Designing a minibinder against YneA

A tryptophan, set in a helix among charged side chains, marks this site on the cell division suppressor protein YneA from Priestia megaterium. The starting binder has 77 residues and three helices.

Target sequence: MQQFLHSMKHYAIFFAVIAALTYVLTLVLGADKVDLDKYSTVTITKGDTLWELSNKYHNHHHLTTNEFVKWVEDVNDLNSDTAQSLSPGDKLYIPVLKKELHNQVAIEQ

Starting binder: PPPPPMSEEEYDDYIAEELEEALAEEEEEENPDVIEIRKALLFMIYKRRIIYMLLKLAKKAGSPFLLFAVYFIIKNN

Predicted structure:
Amino acid sequence: MQQFLHSMKHYAIFFAVIAALTYVLTLVLGADKVDLDKYSTVTITKGDTLWELSNKYHNHHHLTTNEFVKWVEDVNDLNSDTAQSLSPGDKLYIPVLKKELHNQVAIEQ
Amino acid sequence: PPPPPMSEEEYDDYIAEELEEALAEEEEEENPDVIEIRKALLFMIYKRRIIYMLLKLAKKAGSPFLLFAVYFIIKNN
Repeated sequence: MQQFLHSMKHYAIFFAVIAALTYVLTLVLGADKVDLDKYSTVTITKGDTLWELSNKYHNHHHLTTNEFVKWVEDVNDLNSDTAQSLSPGDKLYIPVLKKELHNQVAIEQ
Repeated sequence: PPPPPMSEEEYDDYIAEELEEALAEEEEEENPDVIEIRKALLFMIYKRRIIYMLLKLAKKAGSPFLLFAVYFIIKNN
């Protein structure tokens, strides 16, 4: 009787440890390594594509077009089965630092 | 927008390889901001690979508990 309850306790502890490790791994992988507040946003208009955005900002992003498009898709969650298409008026983060655009403003002077 | 000519996993692998190659050639003085952006993109690809590998292992183990654990990770990421 007592040996059976002792064995069940060991199984319960084992599964509790796996659940705790799952929770910790969820937090580690869910930590956002991308600091979004330093990146610029753009508002989507009808007919815009990510490839056109890459070309428009090519002097500022220094990436290949494929890297630019992949970054935008991943950061803005565009490849999810539930997020199908861009709507006009949507705002997207782009891999262009806000400081890159501020440097351009200084040139206007 | 045109779809990529390959599956998402194949495209991720292609982009990761390109990024790994570019980062491995760091004997040049590159803009630190570009390096940071490329590392962030590579991290997002690696995270997706890790989740996929965990799902694959849970399916091979055939454990409903492990499958639930992996789906919990996916749902919260």

The structures here are computed, and every outcome is deduced from them rather than measured. Each variant is built on and compared with the baseline, the best design so far. Swaps are always in the binder, and the partners that a binder residue contacts are always in the target.

1. Q: Binder Tyr11 hydrogen-bonds to target Asn66 and rests against Lys70, while Ile15 touches both. What do Tyr11→Trp and Ile15→Met do? A: The pair is predicted to boost binding and becomes the baseline. Trp11 lies against Asn66 and Lys70 and hydrogen-bonds to Glu73, while Met15 adds contact with Glu67. The indole NH and flexible methionine may suit this polar helix, though their contributions cannot be separated.

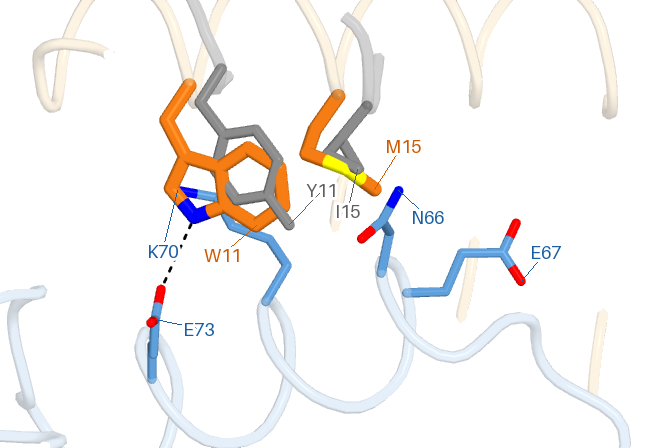
Tyr11→Trp and Ile15→Met are shown with old side chains gray, new ones orange, and target Asn66, Glu67, Lys70 and Glu73 blue. Here and below, any dashes link polar atoms that lie close in one sampled model; some don't hold up in repeat predictions, and the text doesn't count them.

2. Q: Binder Trp11 contacts Asn66, Lys70 and Glu73, and Asp12 forms a salt bridge with Lys70. How do Trp11→Asn and Asp12→Trp fare? A: They are predicted to be strongly deleterious. Asn11 hydrogen-bonds only to Asn66, and Trp12 touches Lys70 without pairing with its charge. Binder Arg38 also loses its salt bridge to Glu67. Poorer charge pairing and the missing ring at position 11 probably both contribute.

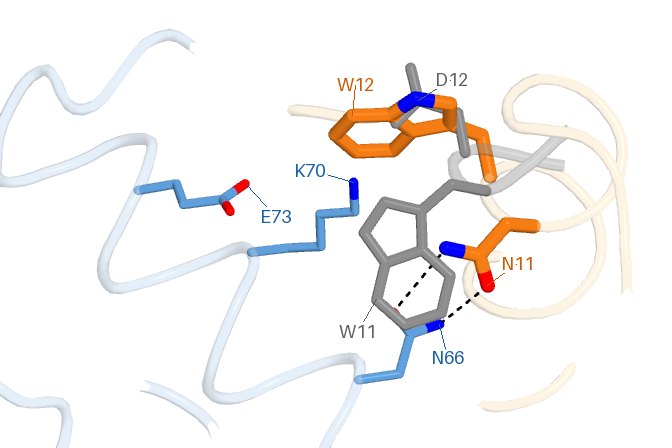
Trp11→Asn and Asp12→Trp appear with target Asn66, Lys70 and Glu73.

3. Q: Binder Glu8 grazes Asn79 and Ser80, while Asn77 touches Leu29 and hydrogen-bonds to the Gly30 backbone. What follows from Glu8→Ser and Asn77→Tyr? A: The variant is expected to reduce affinity. Ser8 stays at the fringe, and Tyr77 keeps the Leu29 contact but not the backbone bond. That loss may contribute, but neither swap is tested alone.

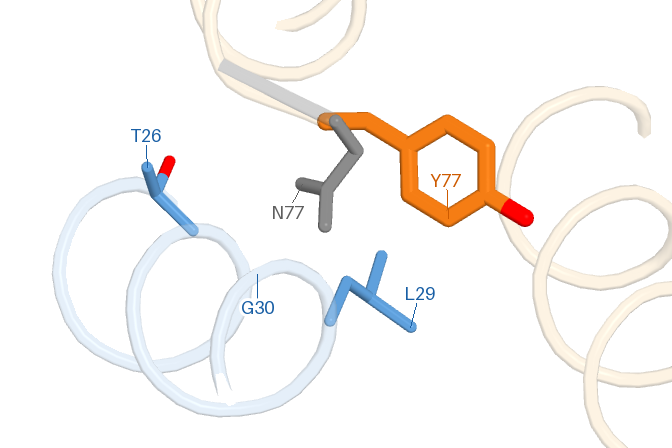
Asn77→Tyr is shown beside target Thr26, Leu29 and Gly30.

4. Q: Binder Met15 spans Asn66, Glu67 and Lys70, and Ala69 meets Thr22. What happens with Met15→Leu and Ala69→Phe? A: The combination is computed to be unfavorable. Leu15 keeps the same partners and Phe69 adds Phe15, Ile18 and Ala19, but binder Trp11 loses Lys70 and Glu73. Branched leucine may disturb its neighbor, or the new ring may be too bulky for its place.

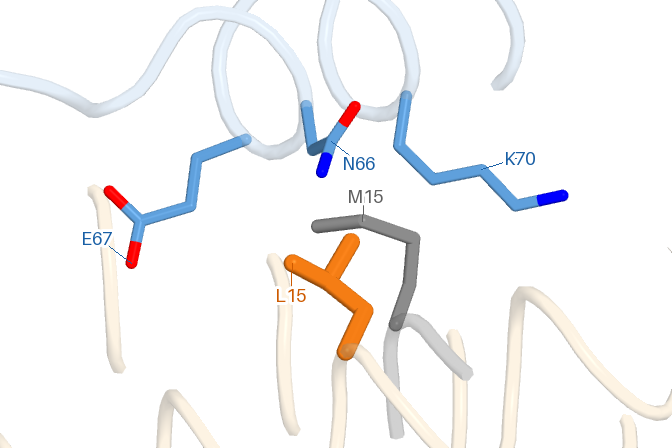
Met15→Leu is shown against target Asn66, Glu67 and Lys70.

5. Q: Binder Pro2 brushes Trp51, and Asn77 engages Leu29 and the Gly30 backbone. What about Pro2→Met with Asn77→Met? A: This is predicted to be neutral. Met2 finds no lasting partner, and Met77 touches Leu29 without the hydrogen bond. The bond therefore seems dispensable here, and its loss is unlikely to explain variant 3 fully.

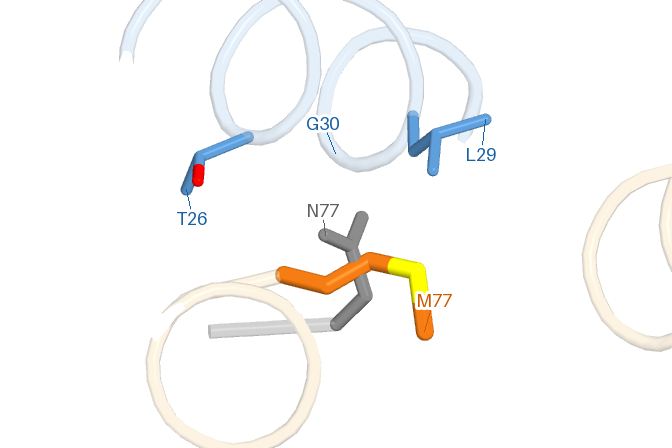
Asn77→Met appears with target Thr26, Leu29 and Gly30.

6. Q: Binder Met15 contacts Asn66, Glu67 and Lys70, Phe43 meets Asp32, and Ala61 and Lys75 have no regular partners. How do Met15→Leu, Phe43→Arg, Ala61→Gly and Lys75→Tyr fare? A: Together they are predicted to diminish binding. Arg43 still meets Asp32, while Gly61 and Tyr75 remain unengaged. Leu15 misses Glu67, and binder Trp11 again loses Lys70 and Glu73. Leucine is a recurring suspect, although glycine could also loosen the binder's second helix.

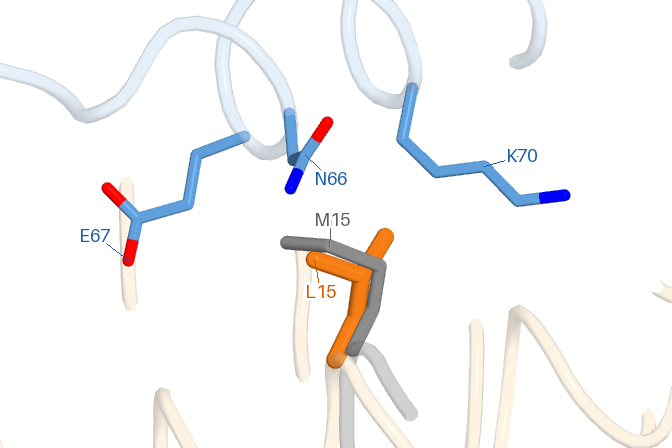
Met15→Leu is drawn with target Asn66, Glu67 and Lys70.

7. Q: Binder Pro1 rests on Trp51, and Met15 on Asn66, Glu67 and Lys70. What do Pro1→Gly and Met15→Ile do? A: Predicted affinity is essentially unchanged. Gly1 leaves Trp51, Ile15 misses Glu67, and binder Trp11 loses the same contacts as in the leucine variants. Those losses evidently need not carry a net cost, though the two swaps could be offsetting each other.

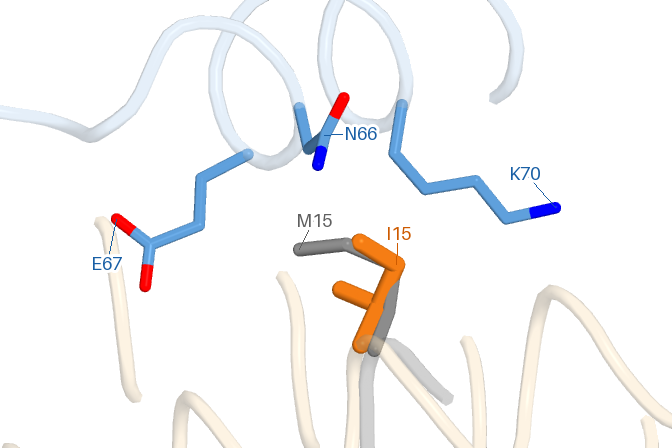
Met15→Ile is shown beside target Asn66, Glu67 and Lys70.

8. Q: Binder Trp11 engages Asn66, Lys70 and Glu73, and Asn77 engages Leu29 and Gly30. What comes of Trp11→Asn and Asn77→Leu? A: The pair is predicted to be deleterious. Asn11 bonds only to Asn66, and Leu77 touches only Leu29. Since methionine is tolerated at position 77 in variant 5, removing the broad tryptophan surface is the likelier cause.

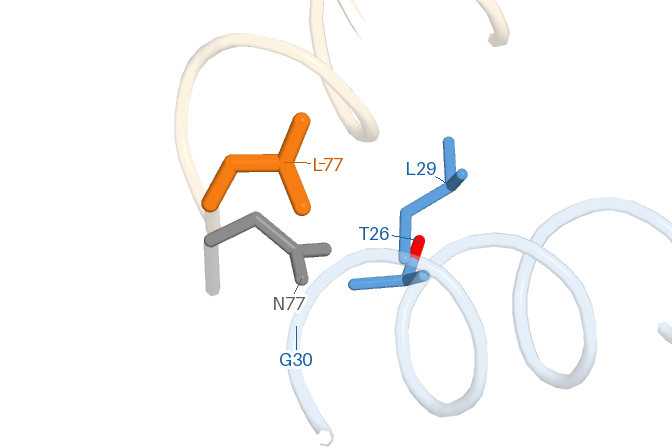
Asn77→Leu is drawn with target Thr26, Leu29 and Gly30.

9. Q: Binder Pro1 lies against Trp51, while Ala40 only just reaches target Val34. What happens with Pro1→Gly and Ala40→Glu? A: They are expected to enhance affinity, and both enter the baseline. Gly1 has no stable partner, but Glu40 settles against target Val34 and Tyr39 and hydrogen-bonds to Tyr39 and Trp71. A carboxylate can accept bonds from both a phenol and an indole, which plausibly explains the gain, although the swap is not isolated.

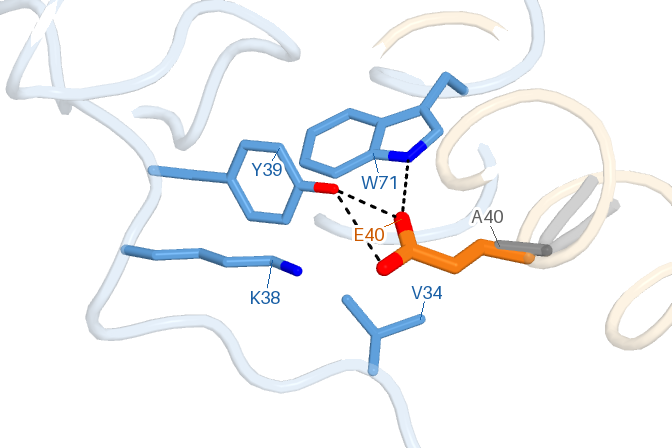
Ala40→Glu appears among target Val34, Lys38, Tyr39 and Trp71.

10. Q: Binder Tyr14 skims Asn66, and Arg48 forms a salt bridge with Asp74 near the positive Lys70. How do Tyr14→Asn and Arg48→His fare? A: They are predicted to diminish binding sharply. Asn14 loses touch, His48 meets Asp74 without a salt bridge, and binder Trp11 and Ile45 come away from Lys70. Histidine, shorter and mostly uncharged, is probably a poor substitute for arginine, though losing the tyrosine may also matter.

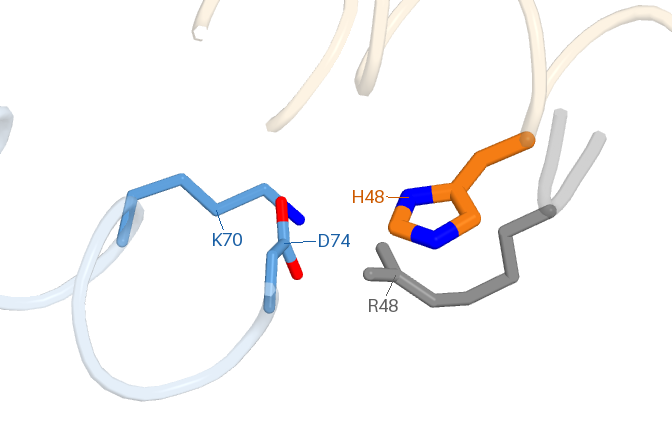
Arg48→His is shown with target Lys70 and Asp74.

11. Q: Neither Lys60 nor Ala61 of the binder consistently reaches the target. What do Lys60→Ala and Ala61→Ser do? A: The computed effect is neutral. Both new residues also stay off the interface, which probably explains the tolerance, even though binder Asp33 loses its salt bridge to Lys99.

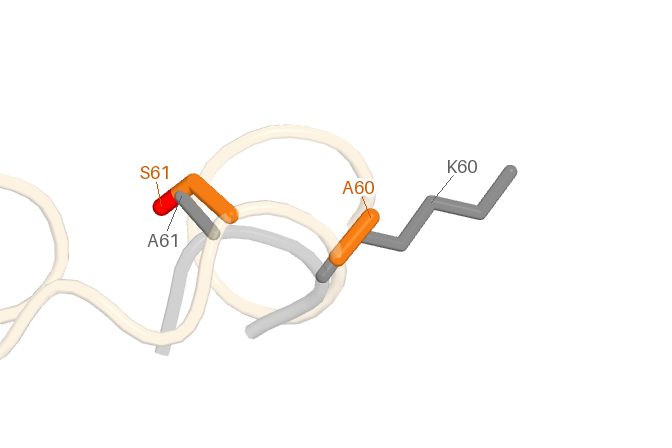
Lys60→Ala and Ala61→Ser are shown, with no target residue near enough to draw.

12. Q: Binder Leu57, Lys60, Ala61 and Tyr71 all lack lasting target contacts. What follows from Leu57→Phe, Lys60→Ala, Ala61→Ser and Tyr71→Glu? A: The set is predicted to be neutral. None of the replacements engages the target. Binder Glu40 loses its hydrogen bond to Trp71, suggesting that this particular bond is not essential.

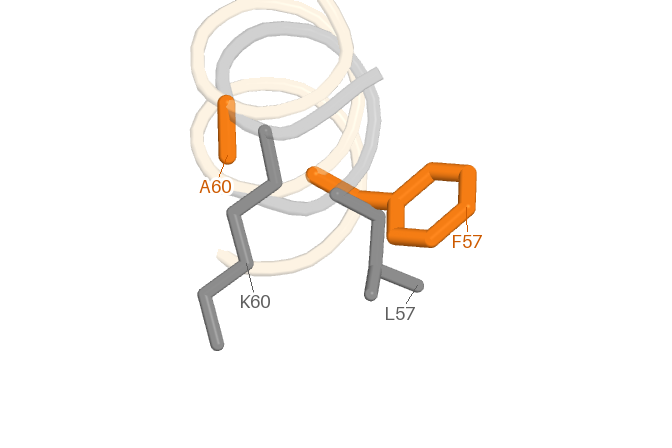
Leu57→Phe and Lys60→Ala appear with no target residue close enough to include.

13. Q: Binder Arg48 pairs with Asp74, and Ala69 touches Thr22. What about Arg48→Thr with Ala69→Leu? A: These swaps are expected to reduce affinity. Leu69 adds Ile18, but Thr48 no longer engages the target, and binder Glu40 loses its bonds to Tyr39 and Trp71. The missing salt bridge is a plausible cause, as is extra bulk at position 69, echoing variant 4.

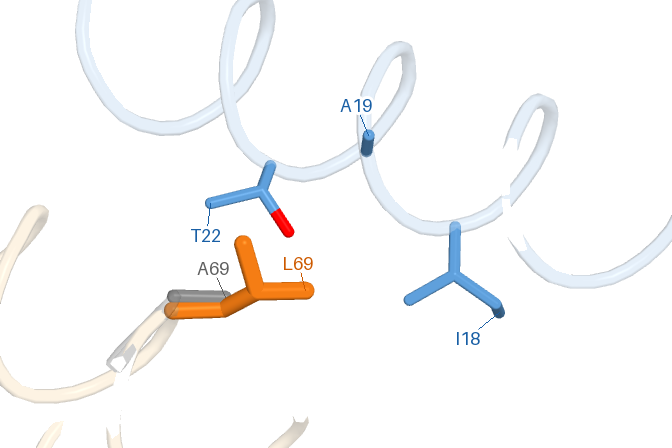
Ala69→Leu is shown beside target Ile18, Ala19 and Thr22.

14. Q: Binder Asn31 grazes His62, Phe43 brushes Leu29 and Asp32, Phe65 lies against Phe15 and Ile18, and Tyr71 is unengaged. How do Asn31→Asp, Phe43→Met, Phe65→Ala and Tyr71→Glu fare? A: They are predicted to be slightly beneficial, and all four join the baseline. Asp31 still grazes His62, Ala65 keeps only Phe15, and Met43 and Glu71 have no regular partners. The contacts do not explain this small gain.

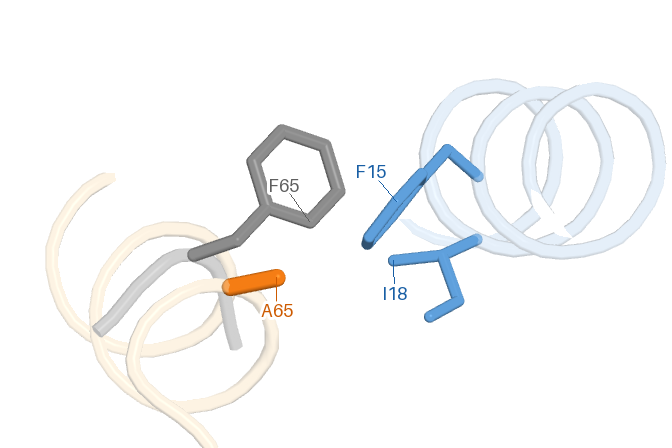
Phe65→Ala is drawn with target Phe15 and Ile18.

15. Q: Binder Gly1 now skims Trp51, and Ala65 touches Phe15. What happens with Gly1→Pro and Ala65→Leu? A: The result is computed to be unfavorable. Both positions keep their partners, and binder Lys47 gains contact with Asp32, so the interface offers no clear reason for the decline.

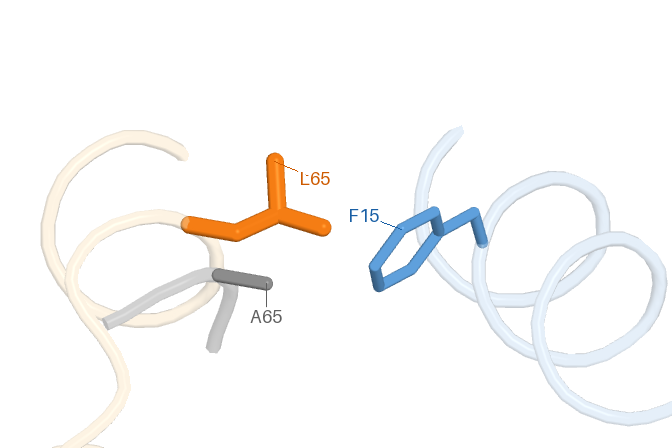
Ala65→Leu appears next to target Phe15.

16. Q: Binder Pro4 has no stable partner, while Ile73 rests against Thr22 and Leu25. What do Pro4→Trp and Ile73→Gln do? A: Affinity is expected to stay about level. Trp4 remains unengaged, and Gln73 keeps Leu25 but loses Thr22. Glutamine's methylene groups may supply enough nonpolar surface, or new contacts near the binder's N-terminus may compensate.

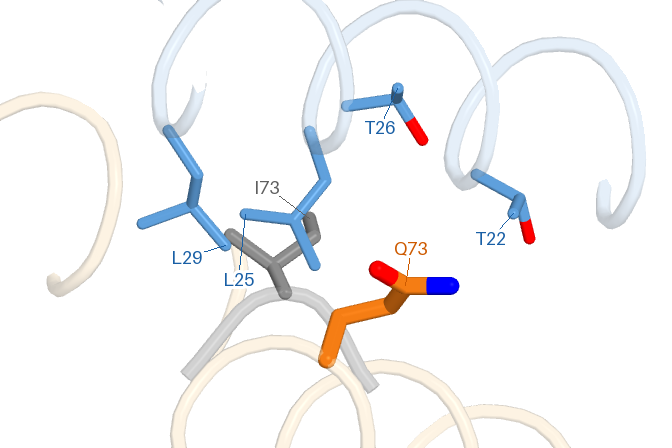
Ile73→Gln is shown with target Thr22, Leu25, Thr26 and Leu29.

17. Q: Binder Trp11 contacts Asn66, Lys70 and Glu73, Tyr14 brushes Asn66, Lys47 bonds to the Leu29 backbone, and Arg48 pairs with Asp74. What comes of Trp11→Ser, Tyr14→Asn, Lys47→Met and Arg48→His? A: The variant is computed to be highly unfavorable, and the binder shifts on the target. Ser11 and Asn14 disengage, Met47 touches Val28 and Leu29, and His48 hydrogen-bonds to Lys70 while meeting Asp74 without a salt bridge. Losing both tryptophan and arginine probably removes important anchors, consistent with earlier variants.

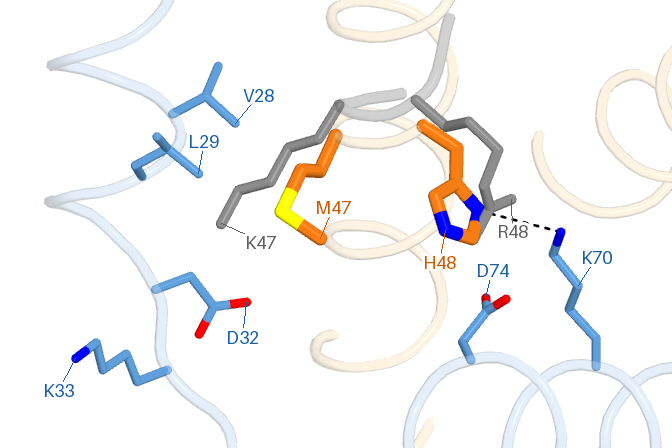
Lys47→Met and Arg48→His appear with target Val28, Leu29, Asp32, Lys33, Lys70 and Asp74.

18. Q: Binder Val34 touches His62, and Lys47 lies against Leu29 and bonds to its backbone. How do Val34→Tyr and Lys47→Asn fare? A: They are predicted to be neutral. Tyr34 spreads across His61, His62 and Leu63 and hydrogen-bonds to Glu100 and the His60 backbone. Asn47 keeps Leu29 without the bond, and binder Ile37 loses Trp71 and Pro95. The gains and losses may cancel.

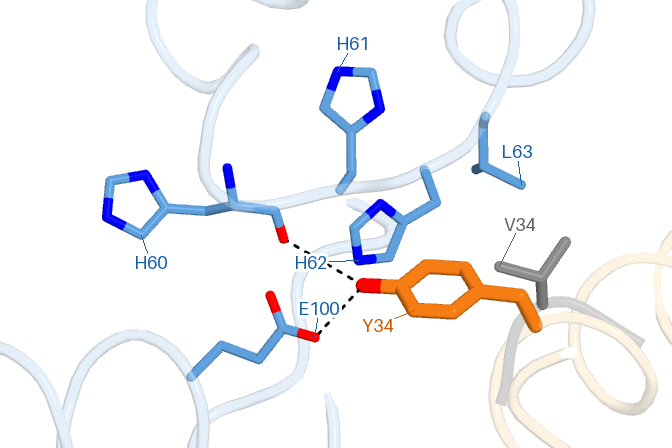
Val34→Tyr is drawn among target His60, His61, His62, Leu63 and Glu100.

19. Q: Binder Met15 spans Asn66, Glu67 and Lys70, while Glu40 bonds to Tyr39 and Trp71 and now pairs with Lys38. What follows from Met15→Gly and Glu40→Tyr? A: They are expected to reduce affinity greatly, and the binder changes position. Gly15 loses contact, and Tyr40 touches target Val34, Trp71 and Val75 without glutamate's polar bonds. Binder Asp12 also loses its salt bridge to Lys70. Glycine may weaken the first helix while tyrosine forfeits charge pairing, and either could dominate.

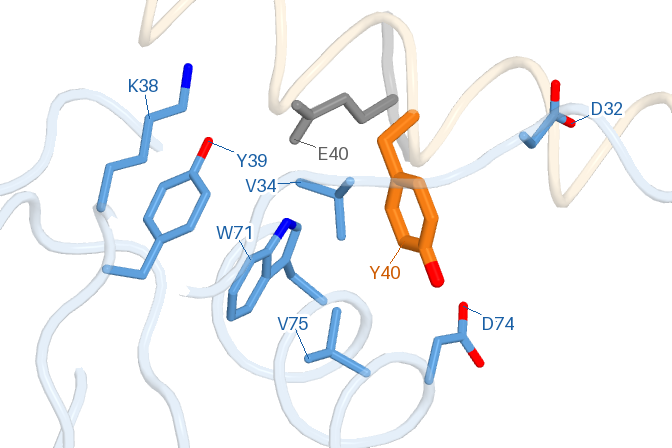
Glu40→Tyr is shown with target Asp32, Val34, Lys38, Tyr39, Trp71, Asp74 and Val75.

The best design overall is variant 14, which carries Pro1→Gly, Tyr11→Trp, Ile15→Met, Asn31→Asp, Ala40→Glu, Phe43→Met, Phe65→Ala and Tyr71→Glu. It is predicted to bind far better than the starting design, with moderate confidence in the modelled interface.

Final binder: GPPPPMSEEEWDDYMAEELEEALAEEEEEEDPDVIEIRKELLMMIYKRRIIYMLLKLAKKAGSPALLFAVEFIIKNN

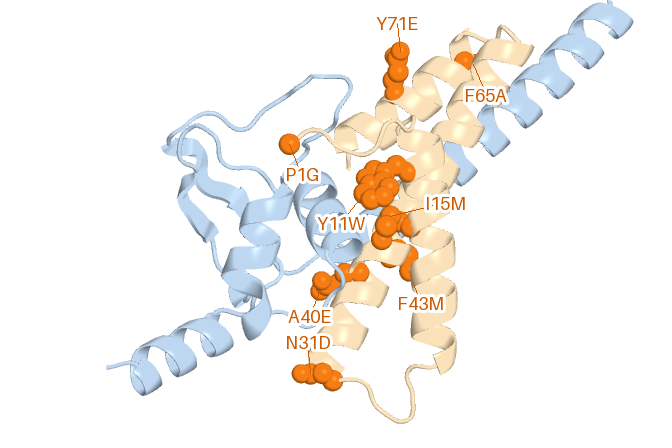
The final complex shows the target in pale blue and the binder in pale orange, with side chains that differ from the start as orange spheres.

The predictions favor a binder that surrounds the target helix from Asn66 to Val75 with long side chains and matching charges. On the binder's first helix, that means tryptophan at 11, methionine at 15 (with isoleucine tolerated in one pairing) and an acid at 12 facing target Lys70. On the second, they favor glutamate at 40 toward target Lys38, Tyr39 and Trp71, and arginine at 48 toward Asp74. Binder Ile37, Leu41 and Met44 provide nonpolar contact but are never varied. The third helix follows the target's largely hydrophobic stretch from Phe15 to Leu29, where alanine appears sufficient at binder positions 65 and 69.

Because every variant combines swaps, these preferences remain inferences. The predictions argue against small polar residues at 11, leucine or glycine at 15, removing the charges at 12, 40 or 48, and enlarging the alanines at 65 or 69, even when the larger side chain touches more of the target.